The target is the Transcription regulator AsnC/Lrp ligand binding domain-containing protein from candidate division MSBL1.

Target sequence: MAEALILINVEVGTMEKVFERIKKMEQVQRSAMITGPYDIMALAQGRDIEEISQTLMKKIRKIGGVKETTTCVEIE

Starting antibody Fv, numbered sequentially along each chain: VH: QVQLVQSGAEVKKPGASVKVSCKAFGYTSTTYFIHWVRQAPGQGLEWVGWIFIQLGVTNYAQKFQGRVTMTRDTSISTAYMELSRLRSDDTAVYYCARGINPFSYFDIWGQGTMVTVSS VL: DIQMTQSPSSVSASVGDRVTIACRASESISSYLNWYQQRPGKAPQLLIYAASNLQSGVPSRFSGSGSGTDFTLTINSLQPEDFATYYCQQDHSSQWTFGGGTKLEIK

The predicted pose of the binder on its target:
């Protein structure tokens, strides 16, 4: 199993909608709205980092309001 | 082994700023979080915020938003917490603590830094 | 913010006693509750994470239980080194909060 931190930026007015979608995703173990340079963080698990970075990130970026500056970082 | 060593005690006047450092030893990567927790004399623990060392991403407690800035220098494995516009009720021991992710418990703590704010 | 209420605020006990400390959250935090021990003049140390998991190196006389809003820390057969202040802390939200602490004193 691999673990990653996903840092999500959203368009103005879309925070709650996006957060509710993120919270319900199977691979997302925990999520929260944050006050830093990103809007939402999520802790995700997958079989490997490529599944997370390619498959899960594609799903997240397709959510209406999610910005392309959304990123993920593997946690060791 | 793995440890966090903090900068020394500070005495400040109201209205000033303080910057506390927290140097990490025994780490081989930057994929960790440094949390800051303070404790006023005779009082309980209060979370101030965290910084993700790899990216410099921060999350602050609402109480400190606008007064606290957390930064890091990965070349020397050091995190910083700066608190501005100090008041007497900011007098506390400030601890740094490690987390592997922002939702995890604190397993490694620094020794604490006493910050005293008085006229 | 999620408020964490500990009780009692202090307790006096003798070596060999069993002590139970309570922690209540203002809303459900599932099992995302940690316990810390702080000896006078020292940094806190983790005892229990995720409500019931003992941190490596912590004696088995310590145990934790609970989920949702009500949690307990139990210390069986108190030892001299257990006289300290104990804090609960939730990591369910991104705005972390601690309980007010329970001071355990020698009778």
């Amino acid at each position: 199993m691999a673990e990653a931190l996903i840092l999500i930026n959203v368009e103005v007015g879309t925070m709650e909608k996006v957060f509710e979608r993120i919270k319900k995703m199977e691979q997302v173990q925990r999520s929260a709205m944050i006050t830093g340079p990103y809007d939402i963080m999520a802790l995700a698990q997958g079989r490997d980092i490529e599944e997370i970075s390619q498959t899960l990130m594609k799903k997240i970026r397709k959510i209406g309001g999610v910005k392309e500056t959304t990123t993920c970082v593997e946690i060791e | 082994q793995v440890q966090l060593v903090q900068s020394g005690a500070e005495v400040k006047k109201p209205g000033a700023s303080v910057k506390v450092s927290c140097k990490a030893f025994g780490y081989t990567s930057t994929t960790y979080f440094i949390h800051w927790v303070r404790q006023a004399p005779g009082q309980g623990l209060e979370w101030v915020g965290w910084i993700f060392i790899q990216l410099g991403v921060t999350n602050y407690a609402q109480k400190f938003q606008g007064r606290v800035t957390m930064t890091r220098d990965t070349s020397i494995s050091t995190a910083y917490m700066e608190l501005s516009r100090l008041r007497s009720d900011d007098t506390a021991v400030y601890y740094c603590a490690r987390g592997i992710n922002p939702f995890s418990y604190f397993d490694i703590w620094g020794q604490g830094t006493m910050v005293t704010v008085s006229s | 913010d999620i408020q964490m209420t500990q009780s009692p605020s202090s307790v006096s006990a003798s070596v060999g006693d069993r002590v139970t400390i309570a922690c209540r959250a203002s809303e459900s935090i599932s099992s995302y509750l940690n316990w810390y021990q702080q000896r006078p003049g020292k940094a806190p140390q983790l005892l229990i994470y995720a409500a019931s998991n003992l941190q490596s190196g912590v004696p088995s006389r310590f145990s934790g239980s609970g989920s949702g809003t009500d949690f307990t820390l139990t210390i069986n057969s108190l030892q001299p080194e257990d006289f300290a202040t104990y804090y609960c802390q939730q990591d369910h939200s991104s705005q972390w909060t601690f309980g007010g602490g329970t001071k355990l004193e020698i009778k």

All structures and binding changes described here are computed predictions, not measurements.

## Step 1: Heavy-chain 31 and 57

Heavy-chain T31 in CDR-H1 grazes target E74 and E76, while V57 in CDR-H2 rests against target L7, P37 and Y38. What do T31→R and V57→A do?

Prediction: The design is predicted to bind better and becomes the baseline for further swaps. R31 contacts target V73 and hydrogen-bonds to the E74 backbone, while A57 keeps target L7 and Y38. Heavy-chain W50, Q54 and L55 also gain contacts. Arginine's reach or a closer fit around alanine could be responsible.

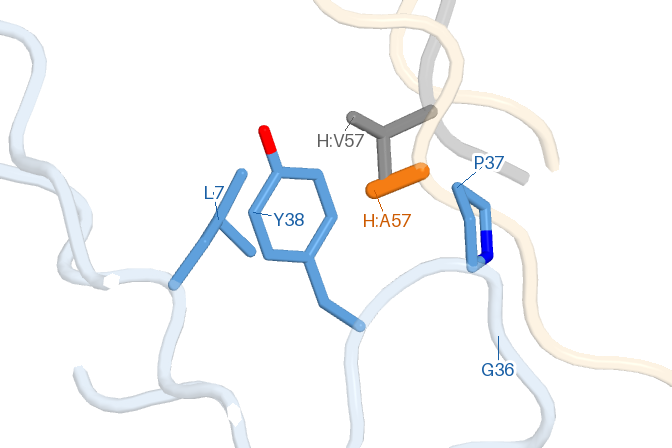
Heavy-chain V57→A, with the old side chain gray, the new one orange, and target L7, G36, P37 and Y38 blue. These views use one predicted model apiece and draw its polar contacts as dashes; the description keeps to bonds found in a majority of the models.

## Step 2: Heavy-chain 55, light-chain 32

Heavy-chain L55 in CDR-H2 touches target L7 and V73, and light-chain Y32 in CDR-L1 lies against target R30. How do L55→W and Y32→D fare?

Prediction: Predicted affinity falls sharply, so the baseline stays. No reliable bound structure emerges. Tryptophan may be too bulky, or aspartate's charge may be a poor substitute for a ring against arginine.

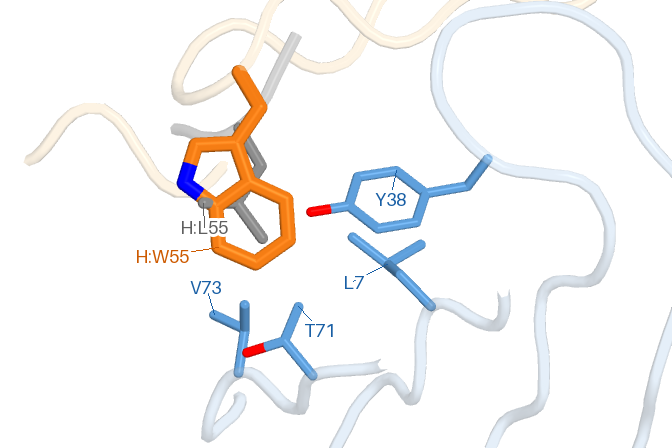
Heavy-chain L55→W with target L7, Y38, T71 and V73.

## Step 3: Heavy-chain 55 and 103

Heavy-chain F103 in CDR-H3 nestles among target R30, S31, A32, M41 and L43. What if F103→A accompanies heavy-chain L55→I, beside target L7 and V73?

Prediction: This variant is predicted to bind far worse and is dropped. Its placement on the target is uncertain. Losing the large ring is the likelier cause, though isoleucine's different branching may contribute.

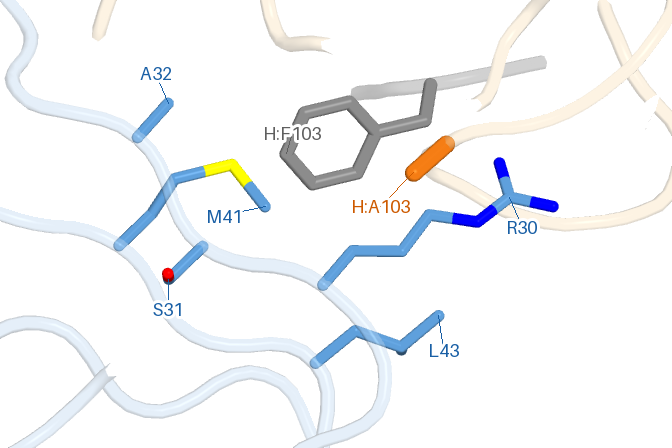
Heavy-chain F103→A with target R30, S31, A32, M41 and L43.

## Step 4: Heavy-chain 33 and 58

Heavy-chain F33 in CDR-H1 contacts target L5, and T58 in CDR-H2 hydrogen-bonds with target T35 and G36. What follows from F33→Y and T58→S?

Prediction: Predicted affinity falls steeply, and neither swap is kept. Y33 still meets target L5, but S58 loses the hydrogen bonds, and heavy-chain F52 and Q54 each lose a contact. A looser hold on the target loop or tyrosine's added hydroxyl could explain this.

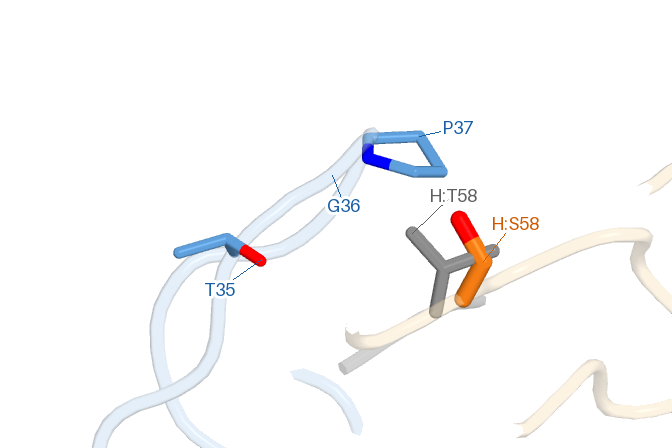
Heavy-chain T58→S with target T35, G36 and P37.

## Step 5: Light-chain 96

Light-chain W96 in CDR-L3 makes no consistent contact with the target. Does W96→L matter?

Prediction: Predicted affinity rises, and the swap joins the baseline. Leucine makes no consistent contact either, and heavy-chain W50 loses touch with target M41. The contacts do not explain the gain.

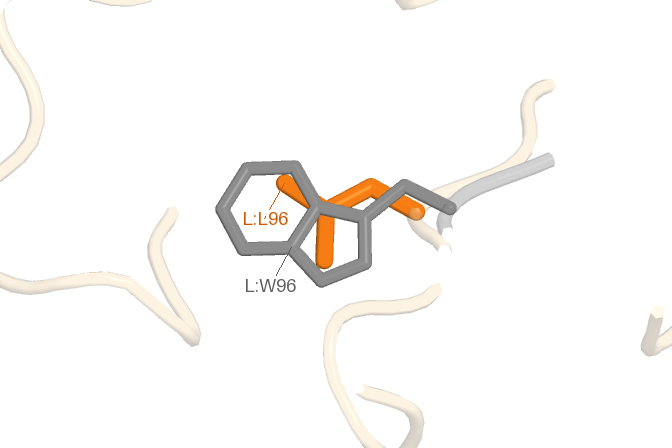
Light-chain W96→L, with no target residue near enough to draw.

## Step 6: Heavy-chain 103

Heavy-chain F103 now sits against target R30, M41 and L43. What does F103→N do alone?

Prediction: The design is predicted to bind much worse, leaving the baseline in place. The complex cannot be modelled with confidence. A small polar amide probably cannot replace a ring covering methionine and leucine.

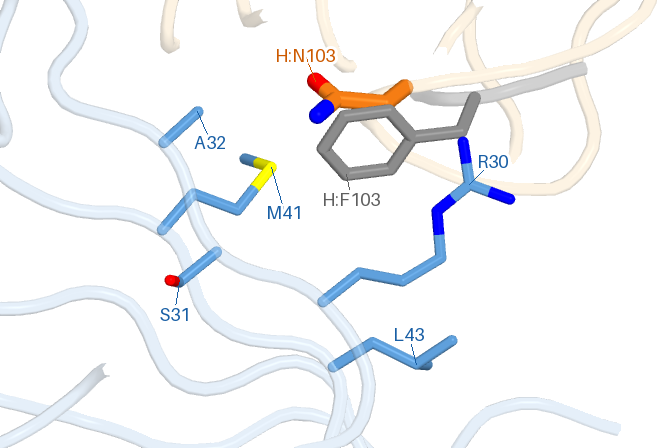
Heavy-chain F103→N with target R30, S31, A32, M41 and L43.

## Step 7: Heavy-chain 33

Heavy-chain F33 leans on target L5. What happens with F33→Y by itself?

Prediction: A large fall in predicted affinity rules the swap out. Y33 retains target L5. Heavy-chain R31 gains contact with target E76 but loses its hydrogen bond to E74, and heavy-chain P102 loses target L43. The hydroxyl seems to fit this nonpolar site poorly, which could also account for step 4.

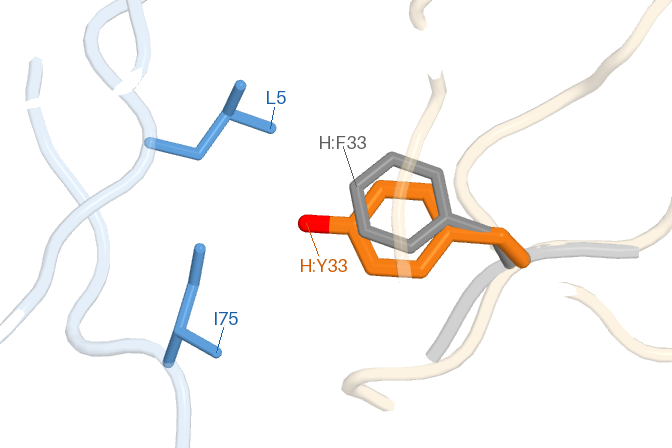
Heavy-chain F33→Y with target L5 and I75.

## Step 8: Heavy-chain 101, light-chain 92

Heavy-chain N101 in CDR-H3 touches target L43, and the backbone of light-chain H92 in CDR-L3 hydrogen-bonds to target R30. What comes of N101→L and H92→Y?

Prediction: Predicted affinity is about the same, and the baseline stands. L101 reaches target I75 as well as L43, with no evident net benefit. Y92 keeps the hydrogen bond, presumably because it needs no particular side chain.

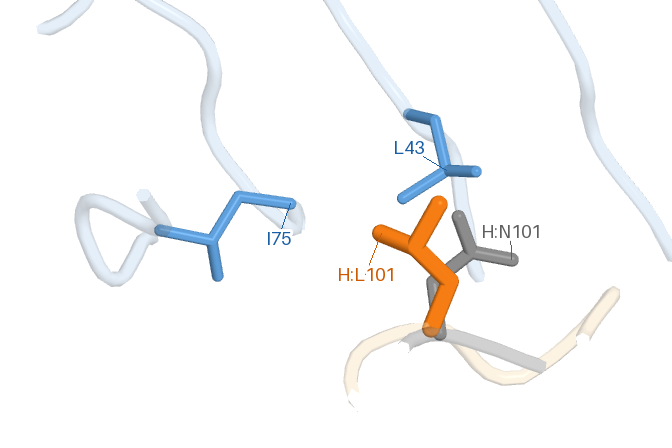
Heavy-chain N101→L with target L43 and I75.

## Step 9: Heavy-chain 33 and 59

Heavy-chain N59 in CDR-H2 contacts target I34 and hydrogen-bonds to the T35 backbone. How does N59→L fare alongside heavy-chain F33→Y, at the contact with target L5?

Prediction: The pair is predicted to bind far worse and is discarded. Target L5 and I34 remain in contact, but leucine cannot make the hydrogen bond, and heavy-chain Y60 loses its own bond to target T35. Since F33→Y is damaging alone, leucine's share is unclear.

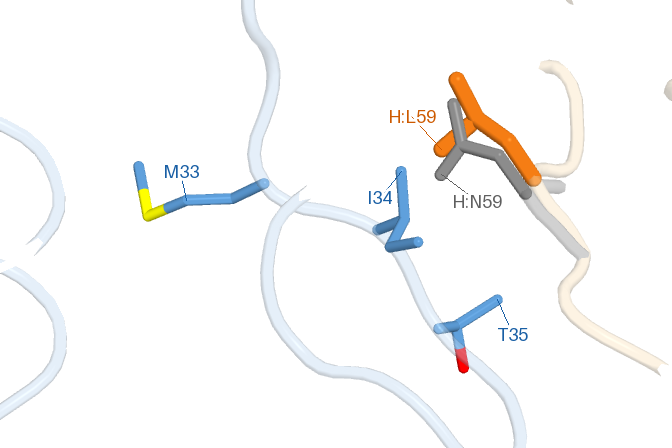
Heavy-chain N59→L with target M33, I34 and T35.

## Step 10: Heavy-chain 58, light-chain 92

Heavy-chain T58 hydrogen-bonds to the backbone of target T35, while light-chain H92 bonds through its own backbone to target R30. What do T58→Y and H92→Y bring?

Prediction: Predicted affinity rises, and both enter the baseline. Y58 lies along target T35, G36 and P37, forming backbone-to-backbone hydrogen bonds with the first two. Heavy-chain N59 adds a bond to target T35, and Y92 keeps histidine's bond. The contacts suggest that the Y58 ring steadies the target loop, though that swap is not tested alone.

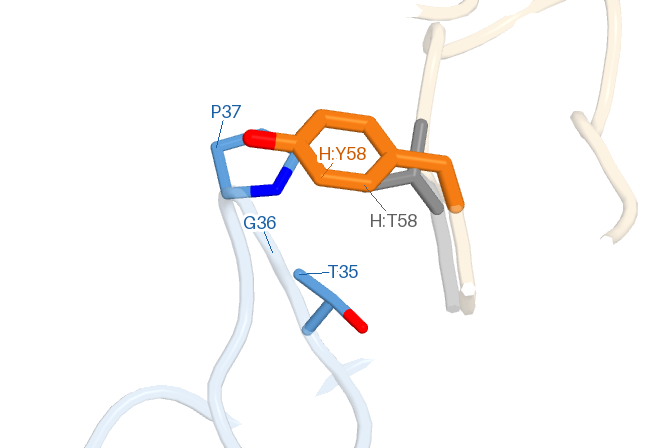
Heavy-chain T58→Y with target T35, G36 and P37.

## Step 11: Heavy-chain 59 and 102

Heavy-chain N59 touches target I34 and hydrogen-bonds to T35, while heavy-chain P102 in CDR-H3 meets target M41 and L43. What about N59→V with P102→Q?

Prediction: The variant is predicted to bind much worse, so the baseline holds. V59 keeps only target I34, and Q102 only target M41. Lost hydrogen bonds, or a flexible polar residue replacing rigid proline, may be to blame.

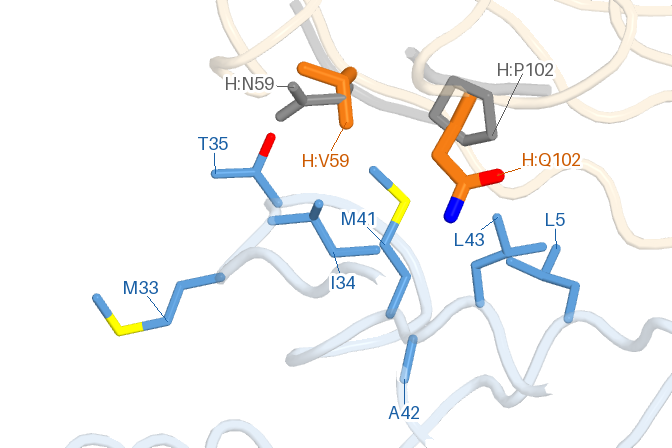
Heavy-chain P102→Q and N59→V with target L5, M33, I34, T35, M41, A42 and L43.

## Step 12: Heavy-chain 31 and 58

Heavy-chain R31 touches target V73, bonds to the E74 backbone and forms a salt bridge with E76. Heavy-chain Y58 covers target T35 to P37. What do R31→S and Y58→T change?

Prediction: Predicted affinity falls, and neither is adopted. S31 and T58 hydrogen-bond to the backbones of target E74 and T35 respectively, but the salt bridge and the packing of both larger residues vanish. Either loss could matter.

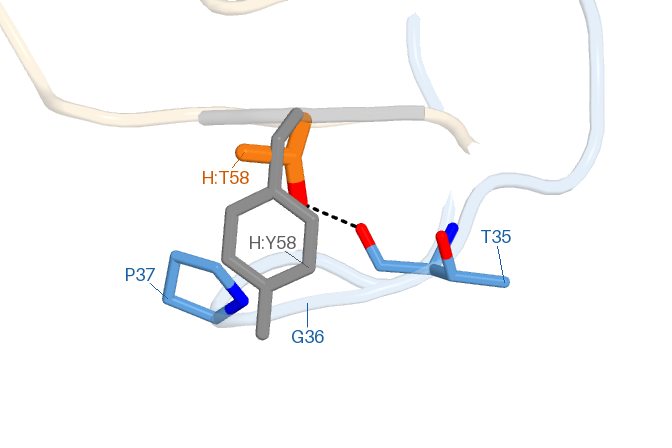
Heavy-chain Y58→T with target T35, G36 and P37.

## Step 13: Heavy-chain 56, light-chain 91

Heavy-chain G56 in CDR-H2 skims target G36 and P37, and the backbone of light-chain D91 in CDR-L3 hydrogen-bonds to target R30. How do G56→A and D91→N fare?

Prediction: Predicted affinity hardly moves, and the baseline is retained. A56 just brushes target P37, and N91 preserves the backbone bond. The added methyl appears tolerated and the negative charge dispensable.

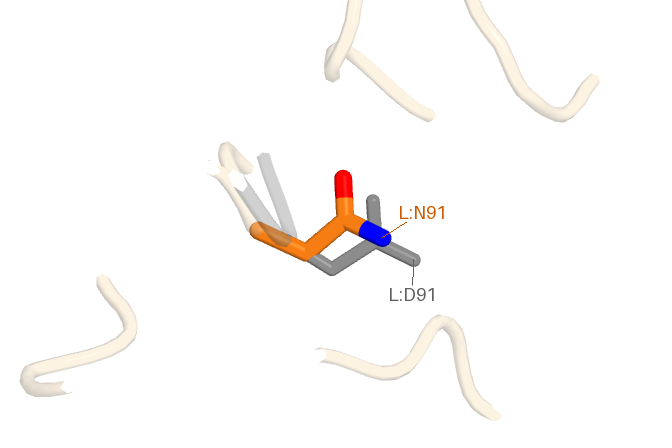
Light-chain D91→N, with no target residue close enough to show.

## Step 14: Heavy-chain 101

Heavy-chain N101 rests on target L43. What is the effect of N101→D?

Prediction: The design is predicted to bind worse and is set aside. D101 makes only glancing contact with target L43. Aspartate resembles asparagine in shape, so the likely cost is placing a charge beside a hydrophobic residue.

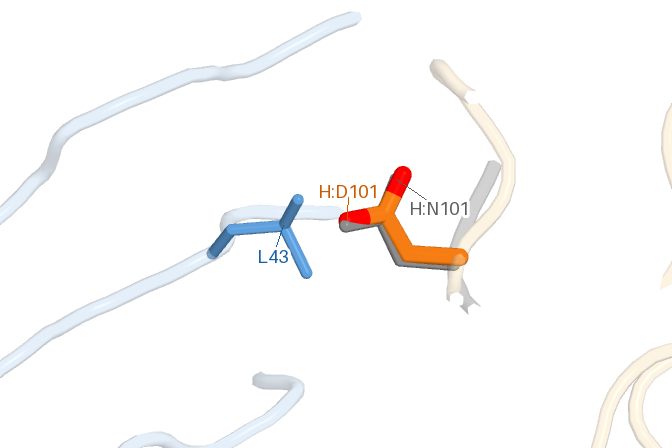
Heavy-chain N101→D with target L43.

## Step 15: Heavy-chain 57 and 103

Heavy-chain A57 contacts target L7 and Y38, and heavy-chain F103 contacts target R30, M41 and L43. What happens with A57→T and F103→H?

Prediction: Predicted affinity falls a long way, and the baseline is unchanged. There is no dependable model of this complex. Histidine may be too polar to replace phenylalanine, and threonine may crowd its site.

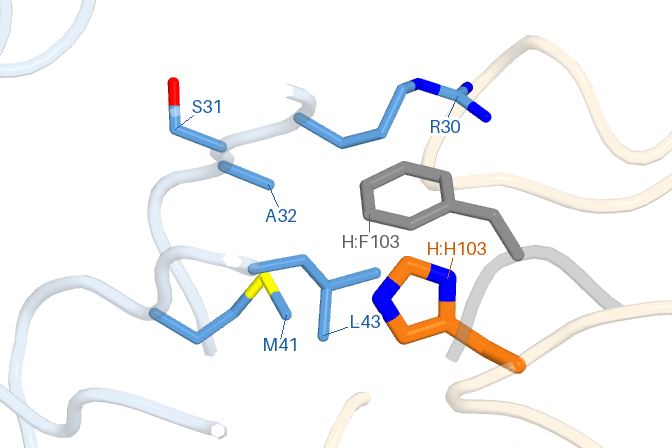
Heavy-chain F103→H, laid onto the baseline's pose, with target R30, S31, A32, M41 and L43.

## What this target wants

The best design is the baseline from step 10, predicted to bind far better than the start. It carries heavy-chain T31→R, V57→A and T58→Y, plus light-chain H92→Y and W96→L.

Final sequence: VH: QVQLVQSGAEVKKPGASVKVSCKAFGYTSTRYFIHWVRQAPGQGLEWVGWIFIQLGAYNYAQKFQGRVTMTRDTSISTAYMELSRLRSDDTAVYYCARGINPFSYFDIWGQGTMVTVSS VL: DIQMTQSPSSVSASVGDRVTIACRASESISSYLNWYQQRPGKAPQLLIYAASNLQSGVPSRFSGSGSGTDFTLTINSLQPEDFATYYCQQDYSSQLTFGGGTKLEIK

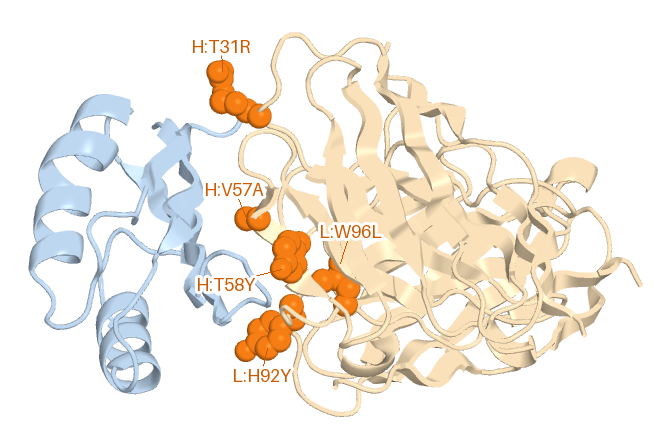
The final complex, with the target pale blue, the binder pale orange and side chains that differ from the start as orange spheres.

The predictions favor nonpolar cover for the target's strands: heavy-chain F103 and P102 over target M41 and L43, and heavy-chain F33, F52 and L55 across target L5, L7 and V73. Along the target loop from I34 to Y38, they favor a combination of small A57, aromatic Y58 and hydrogen-bonding N59 in the heavy chain. Long, positive heavy-chain R31 appears to suit target E76.

Light-chain Y32 lies against target R30, which light-chain 91 and 92 hold through their backbones, apparently leaving some freedom of side chain. Leucine is favored over tryptophan at light-chain 96, despite making no steady contact.

The clearest things to avoid are all in the heavy chain: a hydroxyl on the ring at 33, a negative charge at 101, and a small polar residue at 103, where every variant lacking phenylalanine is predicted to bind far worse.